An aspartate on a helix sits amid the antibody's heavy-chain loops at this site on the target, 8-oxo-dGTP diphosphatase from Glomerellales.

Target sequence: MEFLTMSKLEVQNRTNAGADKSDHASIDKITVGAAIIRNTDGCNEILLLKRNADEAYYPNVFEIPGGKVDAQDTCIRDAIVREVVEETGLQVSAITAALPPMRYTTRKTTRDAAGTEVVIERQALQLSYIVSIDPEQGMNFIVNKNEHSMGRWVGLESLQGVDMTDEMRRIVLVALRTT

Starting antibody Fv: VH: EVKLHQSGAELVNPGASVKISCKAPGYRFRINKMEWVKQRPGHGLEWIGEIDPRLGIANYNEKFKDKATFTADTSSNTAYMQLSSLTSDDSAVYYCAKGDFLYWGQGTTVTVSS VL: DIELTQSPSSMYASLGERVTITCKASQDIHFDINWFQQKPGKSPKTLIYHADLLLDGVPSRFSGSGSGQDYSLIISSLEFEDMGIYYCLQGSDFPKTFGGGTKLELK

The two are predicted to dock like this:
């Protein structure tokens, strides 16, 4: 919960201050995730969005709403609210719990000024939270097709059949248990 | 219904290397890590490490980092574990597993001759 | 490394008996525990994941419980095919570690 009021730079500085004493590389990027849960007849379901087929990382894989913290985001809370609205049209009314943070590595092949292929590895930290949606709006989401191909409400009994990374599955399982 | 198929048993000389394969269904191969486990009679189960097959990034148990090397081939949906500098302590059944250990391969027995 | 202590290391039980096997972690593992059954000459078979979720196709007499450092596998009414060795595994922190196993034998 303490990171919610921090800027991207403040989170990076807090996290990277310990890097000299640990096995972990310095964090290059911050992403956020929002666990949006509805309850239908006593059964909790989480909103998952399917990544587009043309994504560089994990195409066609389901994830919670979220994305990269932009320079224009004042703090982590603002990034969460922005990403949820952009990807689902839902309005966050509160951030109610922190979920375990997740470290991951991304690789991108690009070309330098000479045309030589260069592999860029980045260390990312995802900060995920359980959020509440404005009760006046309800839970009717709209998928932003520039970001995701579809959205789905998923409960525990169907989660095994959903394509997710192991790390995302662990976050989702914790979120469904916490509520 | 997720079936992992491992290569057959190996009988090898001390000091040699062996490479074990594990084939998985195509679409799940790319999104989940492949786990590797060692089981010796009387020693239970030991986690060797895991590989992200899409990125080629591996995490090894420190105990095995100089023994095992993981690779993956997404075009054939096959992960590999190479064991080097074999000794009698490396005689074991080796398993692959996927989906955070929900699905297991049938095992590959490696016997290092004395 | 997180140490998992399974209890008991072996036990005898009668058909129809309720069986409880425990797994104690050296630190909080936040429900990140799986339970496996292994029969002689076979690979492990997953029964329970994330502490209490039953894998499809596993009989409903199997259940899991626990939180924090203390977790259990429960067989509500023992059947003949339940004989074998049971293992727990934590994935909360690297290296991932297994419990020492519990051999379950018919009385």
């Amino acid at each position: 919960m303490e990171f919610l009021t921090m800027s991207k730079l403040e989170v990076q500085n807090r996290t990277n201050a310990g890097a000299d004493k640990s096995d972990h590389a310095s964090i290059d990027k911050i992403t956020v995730g929002a666990a949006i849960i509805r309850n239908t007849d006593g059964c909790n379901e989480i909103l998952l969005l399917k990544r587009n087929a043309d994504e560089a990382y994990y195409p066609n894989v389901f994830e919670i709403p979220g994305g990269k913290v932009d320079a224009q985001d004042t703090c982590i809370r603002d990034a969460i609210v922005r990403e949820v609205v952009e990807e689902t049209g839902l309005q966050v009314s509160a951030i109610t719990a922190a979920l375990p943070p997740m470290r991951y590595t991304t690789r991108k092949t690009t070309r330098d000024a000479a045309g030589t292929e260069v592999v860029i590895e980045r260390q990312a930290l995802q900060l995920s939270y359980i959020v509440s949606i404005d009760p006046e709006q309800g839970m009717n989401f709209i998928v932003n097709k520039n970001e995701h191909s579809m959205g789905r409400w998923v409960g525990l009994e169907s989660l095994q059949g959903v394509d997710m990374t192991d790390e995302m599955r662990r976050i989702v399982l914790v979120a469904l248990r916490t509520t | 219904e997720v079936k992992l198929h491992q290569s057959g048993a190996e009988l090898v000389n001390p000091g040699a290397s062996v490479k074990i394969s594990c084939k998985a269904p195509g679409y799940r191969f790319r999104i989940n890590k492949m786990e590797w486990v060692k089981q010796r009679p009387g020693h239970g189960l030991e986690w060797i490490g895991e590989i992200d097959p899409r990125l080629g990034i591996a995490n090894y148990n420190e105990k095995f980092k100089d023994k095992a090397t993981f690779t993956a081939d997404t075009s054939s949906n096959t992960a590999y574990m190479q064991l080097s500098s074999l000794t009698s302590d490396d005689s074991a059944v080796y398993y692959c597993a996927k989906g955070d250990f929900l699905y297991w391969g049938q095992g590959t027995t490696v016997t290092v001759s004395s | 490394d997180i140490e998992l202590t399974q209890s008991p290391s072996s036990m005898y039980a009668s058909l129809g008996e309720r069986v409880t096997i425990t797994c104690k972690a050296s630190q909080d593992i936040h429900f990140d525990i799986n339970w496996f059954q292994q029969k002689p000459g076979k690979s492990p078979k997953t029964l329970i994941y994330h502490a209490d979720l039953l894998l499809d196709g596993v009989p409903s007499r199997f259940s899991g419980s626990g939180s924090g450092q203390d977790y259990s596998l429960i067989i509500s009414s023992l059947e003949f095919e339940d004989m074998g060795i049971y293992y727990c595994l934590q994935g909360s922190d690297f290296p991932k570690t297994f419990g020492g196993g519990t051999k379950l034998e018919l009385k």

All structures and binding effects here come from computation, not measurement. Numbering is sequential along each chain. Binder residues are marked VH or VL, and unmarked residues belong to the target, including that aspartate, D166. The parent sequence is the best design so far.

## Mutant 1

Does predicted binding rise after VH D52V/R54M/D100Q/Y103D? No, it falls sharply, and the parent sequence stays.

In the parent's CDR-H2, VH D52 hydrogen-bonds to Y58, while VH R54 rests against that ring and bonds to the A56 backbone. In CDR-H3, VH D100 forms a salt bridge with R170, and VH Y103 bonds to Q160. The mutant cannot be placed reliably on the target, so which contacts survive is unknown.

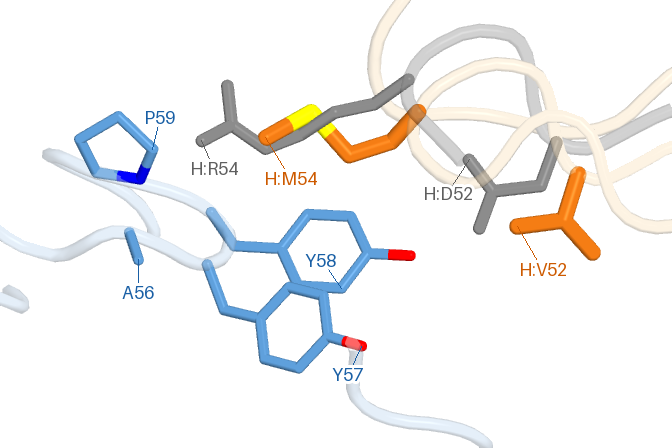
VH R54M/D52V near A56, Y57 and Y58, with old side chains gray, new ones orange and target residues blue. Dashes in these pictures mark polar contacts in a single prediction; the discussion ignores those that don't recur across predictions.

## Mutant 2

Does VH D52L/L55T/G56K/I57N tend to improve or spoil binding? It is predicted to spoil it, and the mutations are dropped.

VH N57 adds a hydrogen bond to the T105 backbone, VH T55 keeps a backbone bond to R107, and VH K56 only grazes R107. Leucine at VH 52 cannot reproduce the aspartate's hydrogen bond to Y58, a plausible cost.

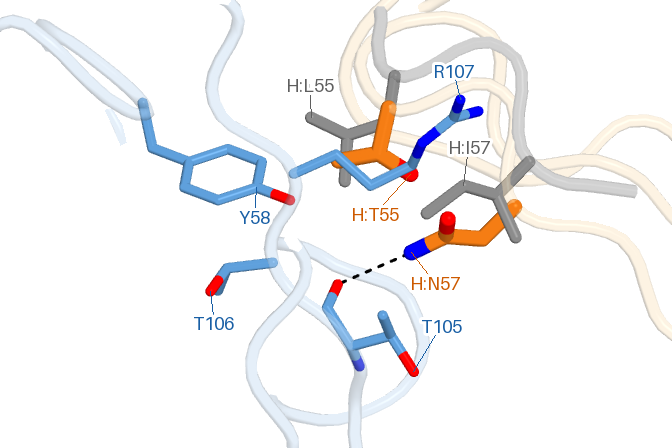
VH I57N/L55T near Y58, T105 and R107.

## Mutant 3

Could VH R54A/G99N give the binder a tighter hold on the target? Yes, the modelled hold is tighter, and both mutations enter the parent sequence.

VH A54 gives up the bond to A56 but still lies against Y58. VH N99, like the glycine, hardly reaches D166. Elsewhere, VH I31 gains contact with M164 and VH R28 no longer sits near the like-charged R169, although VL H50 loses a bond to R177. Reduced repulsion may help, but neither mutation is tested alone.

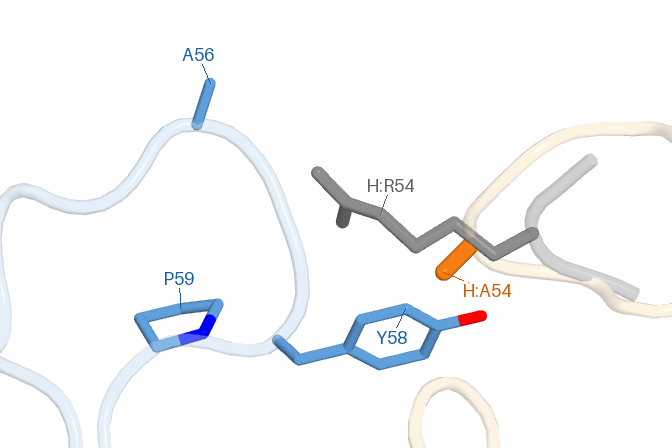
VH R54A near A56, Y58 and P59.

## Mutant 4

Does computed binding rise after VH N32H/L55I/D100S and VL F31G? No, it falls, so the parent sequence is kept.

Serine at VH 100 loses the salt bridge to R170, and glycine at VL 31 removes the ring that lay against R177. Both losses on this helix may matter, even though VL H50 gains contact with R177. VH H32 bonds to D166 but not M164, while VH I55 trades Y58 packing for a backbone bond to R107.

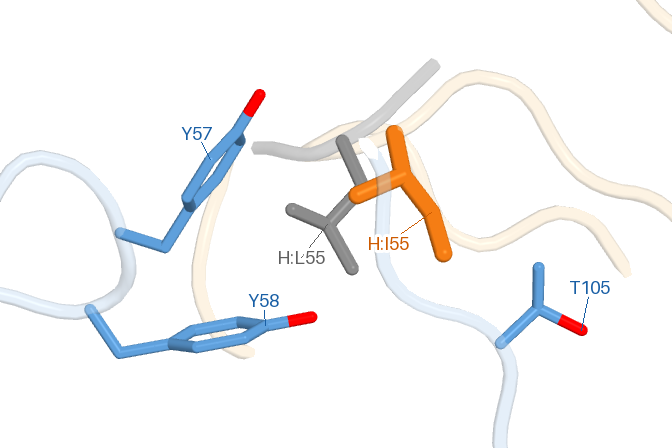
VH L55I near Y57, Y58 and T105.

## Mutant 5

Is VH N32H/L55K/I57V/N99Q likely to improve or spoil binding? It spoils predicted binding badly and is set aside.

VH H32 and VH Q99 both touch D166, VH K55 still lies along Y57 and Y58, and VH V57 keeps T105 and R107. Contacts with M164 and T106 disappear, as does that between VH A54 and Y58, but others form. These exchanges do not clearly explain so large a drop.

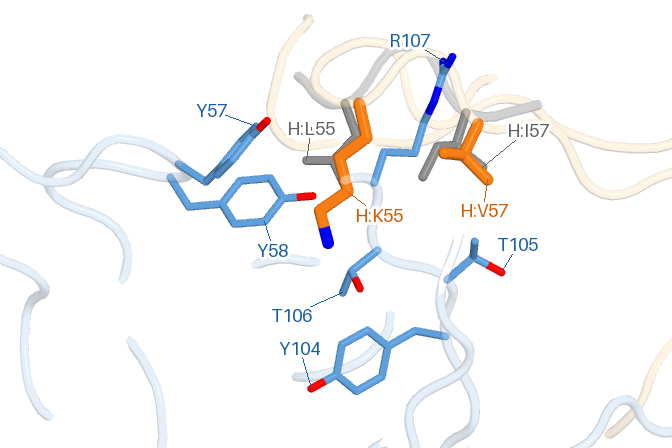
VH L55K/I57V near Y57, Y58, T105 and R107.

## Mutant 6

Could VH R28S/N32H with VL D32A/Y49P tighten the hold? Yes, a tighter hold is predicted, and all four are carried forward.

The contacts do not explain the gain. Salt bridges from VH R28 to D163 and from VL D32 to R170 vanish, along with the hydrogen bond from framework residue VL Y49 to Q160. VH H32 keeps a bond to D166 but loses the M164 backbone. That histidine also appears in two poorer mutants, a reminder that a group's outcome is no verdict on each member.

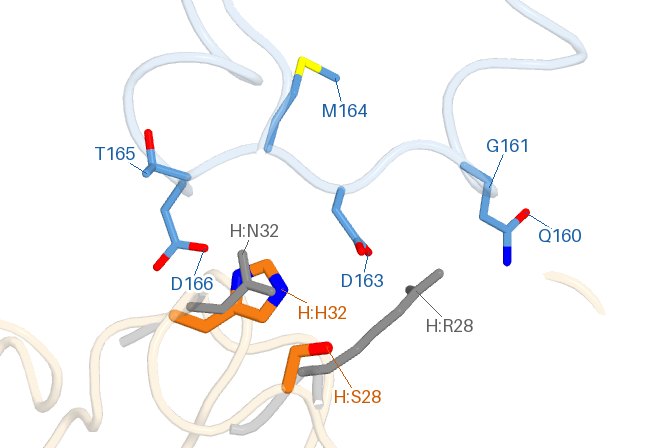
VH N32H/R28S near D163, M164 and D166.

## Mutant 7

Is binding expected to rise after VH I31E/L55Q/I57F/N99S? No, it falls steeply, leaving the parent sequence in place.

VH I31, in CDR-H1, fits against V61 and D163. Glutamate loses both contacts, perhaps because a negative charge suits neither a hydrophobic nor an acidic neighbor. VH Q55 loses the backbone bond to R107, VH F57 exchanges R107 for E121, and VH S99 stays marginal.

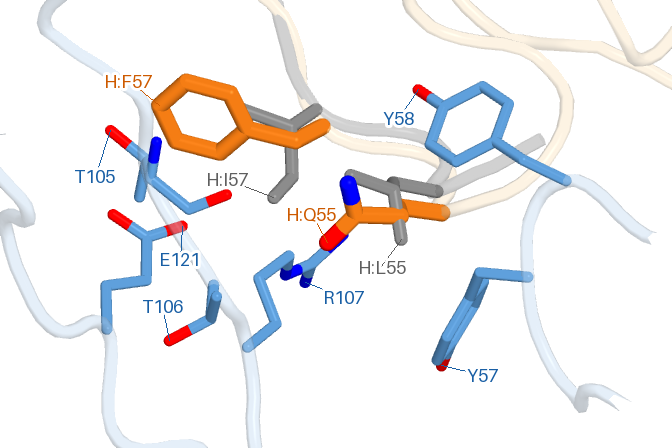
VH L55Q/I57F near Y57, T105, R107 and E121.

## Mutant 8

Would VH S28Y/L55F/N99S with VL G91R improve or spoil binding? The prediction is that it spoils it severely, so none is kept.

No dependable bound structure emerges. In the parent, VH L55 contacts Y57 and R107, while the other three positions make little or no contact. Arginine at VL 91 might repel nearby R170, but that is conjecture.

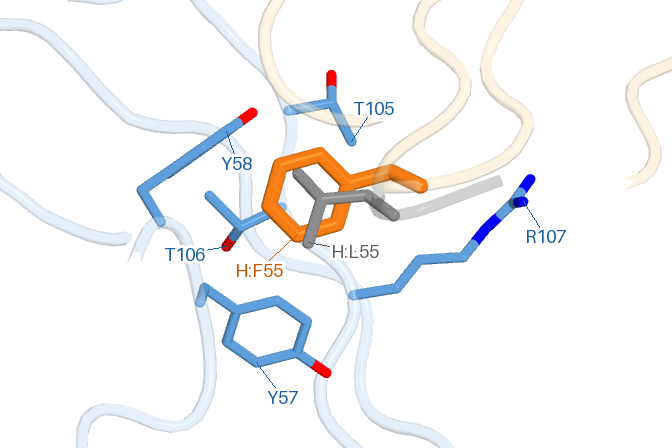
VH L55F near Y57, Y58 and R107.

## Mutant 9

Could VH K33H/D52L give a tighter hold? No, the computed hold is far looser, and the parent sequence stands.

VH K33 forms a salt bridge with E167. Histidine, usually uncharged, offers hydrogen bonds to D166 and E167 instead, probably a poorer match for this acidic pair. VH L52 again forfeits the hydrogen bond to Y58, and VH A54 loses its packing there too.

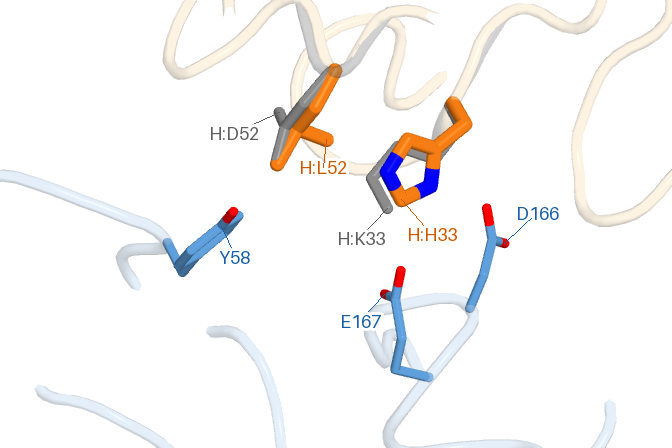
VH K33H/D52L near Y58, D166 and E167.

## Mutant 10

Does modelled binding rise after VH S28P/I31Y/A54G and VL D52T? No, it falls a long way, and the mutant is discarded.

VH P28 only brushes D163, VH Y31 keeps V61 but loses D163, and VH G54 has no side chain to set against Y58. In CDR-L2, VL T52 replaces a salt bridge to R177 with a hydrogen bond. The bridge from VH D100 to R170 also goes, so lost charge pairing may contribute.

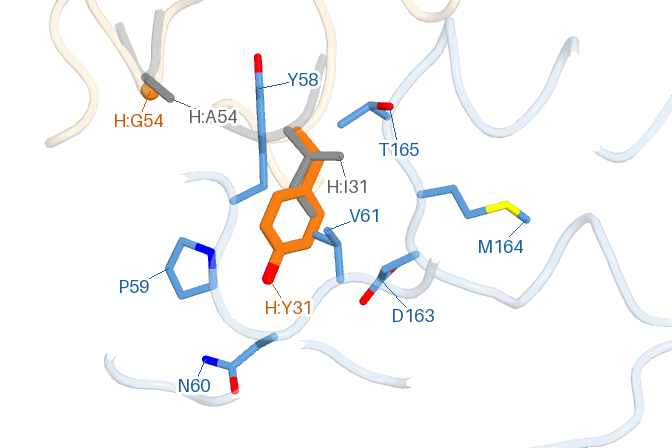
VH I31Y/A54G near Y58, V61 and D163.

## Mutant 11

Does VH K33Y/L55Q/I57F with VL G91Q tend to help or harm binding? It is expected to harm it greatly, so the parent sequence remains.

VH Y33 leans on E167 but has neither the salt bridge nor the backbone bond to D166. VH Q55 and VH F57 both let go of R107. A new hydrogen bond from VL Q91 to R170 apparently cannot compensate.

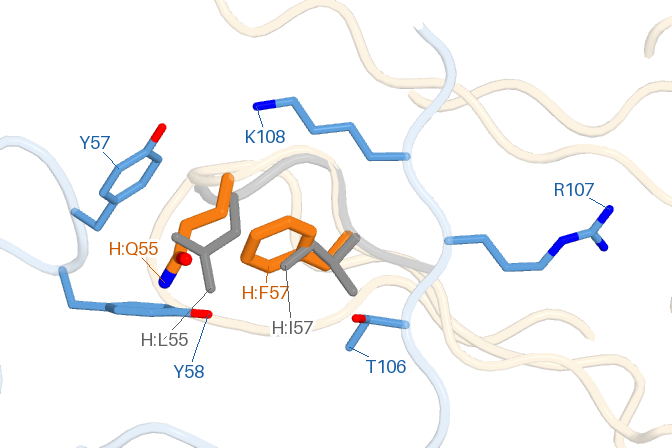
VH I57F/L55Q near Y57, T106, R107 and K108, with the old binder overlaid on the new pose.

## Mutant 12

Might VH K33R/I57A with VL H30W/G91W hold the target more tightly? No, the predicted hold is much looser, and nothing is carried forward.

VH R33 preserves the lysine's bonds, and the VL tryptophans add packing against V174 and R170. However, VH A57 loses the packing against T105 and R107, VL L53 leaves L173, and VH D100 sits close to the charge of D166. The alanine may be too small or the tryptophans too bulky.

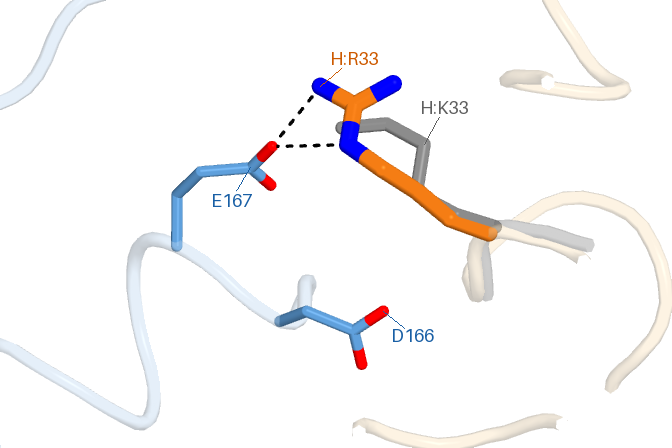
VH K33R near D166 and E167.

## Mutant 13

Does predicted binding rise after VH H32F/D52E/L55I and VL F31W? No, it drops heavily, and the parent sequence is unchanged.

VH E52, VH I55 and VL W31 maintain or extend the old contacts. Phenylalanine at VH 32 cannot form the histidine's hydrogen bond to D166, and neighboring VH K33 loses its backbone bond there. This seems the likeliest cost, despite a new backbone bond from VH D100 to D166.

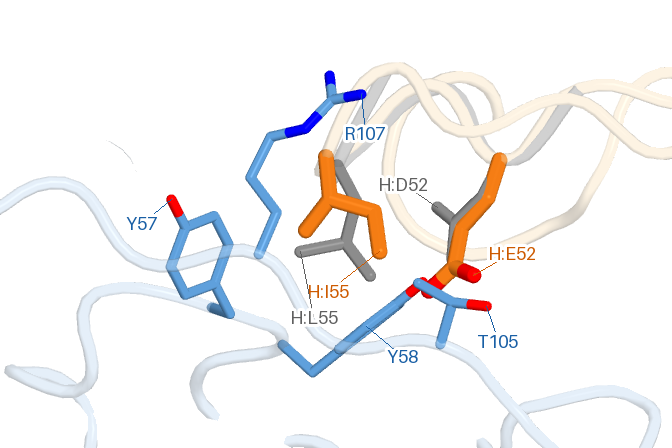
VH L55I/D52E near Y57, Y58 and R107.

## Mutant 14

Would VH I57V/L102Q with VL P49Y/S92F improve or spoil binding? It improves computed binding and becomes the parent sequence.

Three positions without stable contacts now engage the target. VH Q102 and the restored VL Y49 both hydrogen-bond to Q160, whose amide can donate and accept such bonds. In CDR-L3, VL F92 lies against the nonpolar ring of P100. Together these plausibly outweigh the loss of R107 contact by VH V57, which keeps T105.

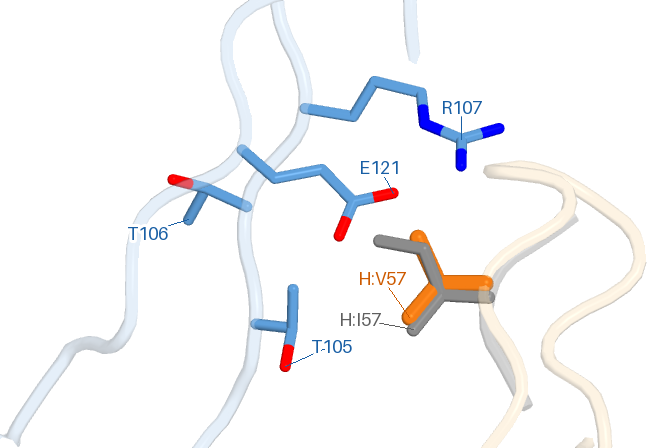
VH I57V near T105, T106, R107 and E121.

## What the target wants

Mutant 14 is the best design overall, with far better predicted binding than the start. It carries VH R28S/N32H/R54A/I57V/G99N/L102Q and VL D32A/S92F.

Final sequence: VH: EVKLHQSGAELVNPGASVKISCKAPGYSFRIHKMEWVKQRPGHGLEWIGEIDPALGVANYNEKFKDKATFTADTSSNTAYMQLSSLTSDDSAVYYCAKNDFQYWGQGTTVTVSS VL: DIELTQSPSSMYASLGERVTITCKASQDIHFAINWFQQKPGKSPKTLIYHADLLLDGVPSRFSGSGSGQDYSLIISSLEFEDMGIYYCLQGFDFPKTFGGGTKLELK

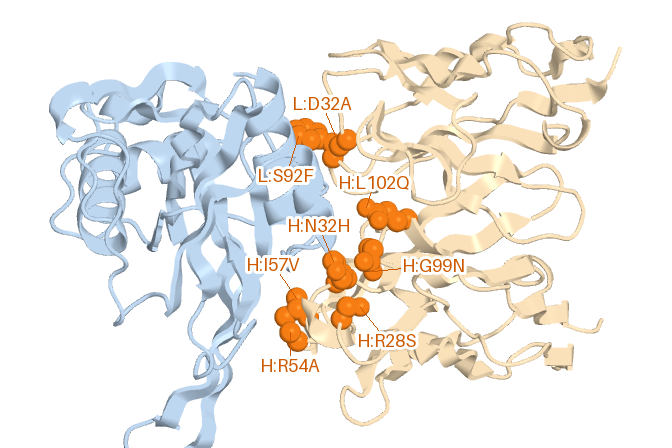
The final complex, with the target pale blue, the binder pale orange and side chains that differ from the start as orange spheres.

Because mutations always come in groups here, single-position preferences are inferences. Along the target's charged helix, the predictions favor a hydrogen-bonding side chain at VH 32 for D166, lysine at VH 33 for E167, and aspartates at VH 100 and VL 52 for R170 and R177. They also favor hydrogen-bond partners for Y58 at VH 52 and for Q160 at VH 102 and VL 49.

Around these, the favored packing comes from isoleucine at VH 31, alanine at VH 54, leucine at VH 55, valine or isoleucine at VH 57, and phenylalanines at VL 31 and VL 92. The predictions disfavor combinations that remove the charges at VH 33, VH 100 or VL 52, put nonpolar side chains at VH 32 or VH 52, or replace VL G91 with something large.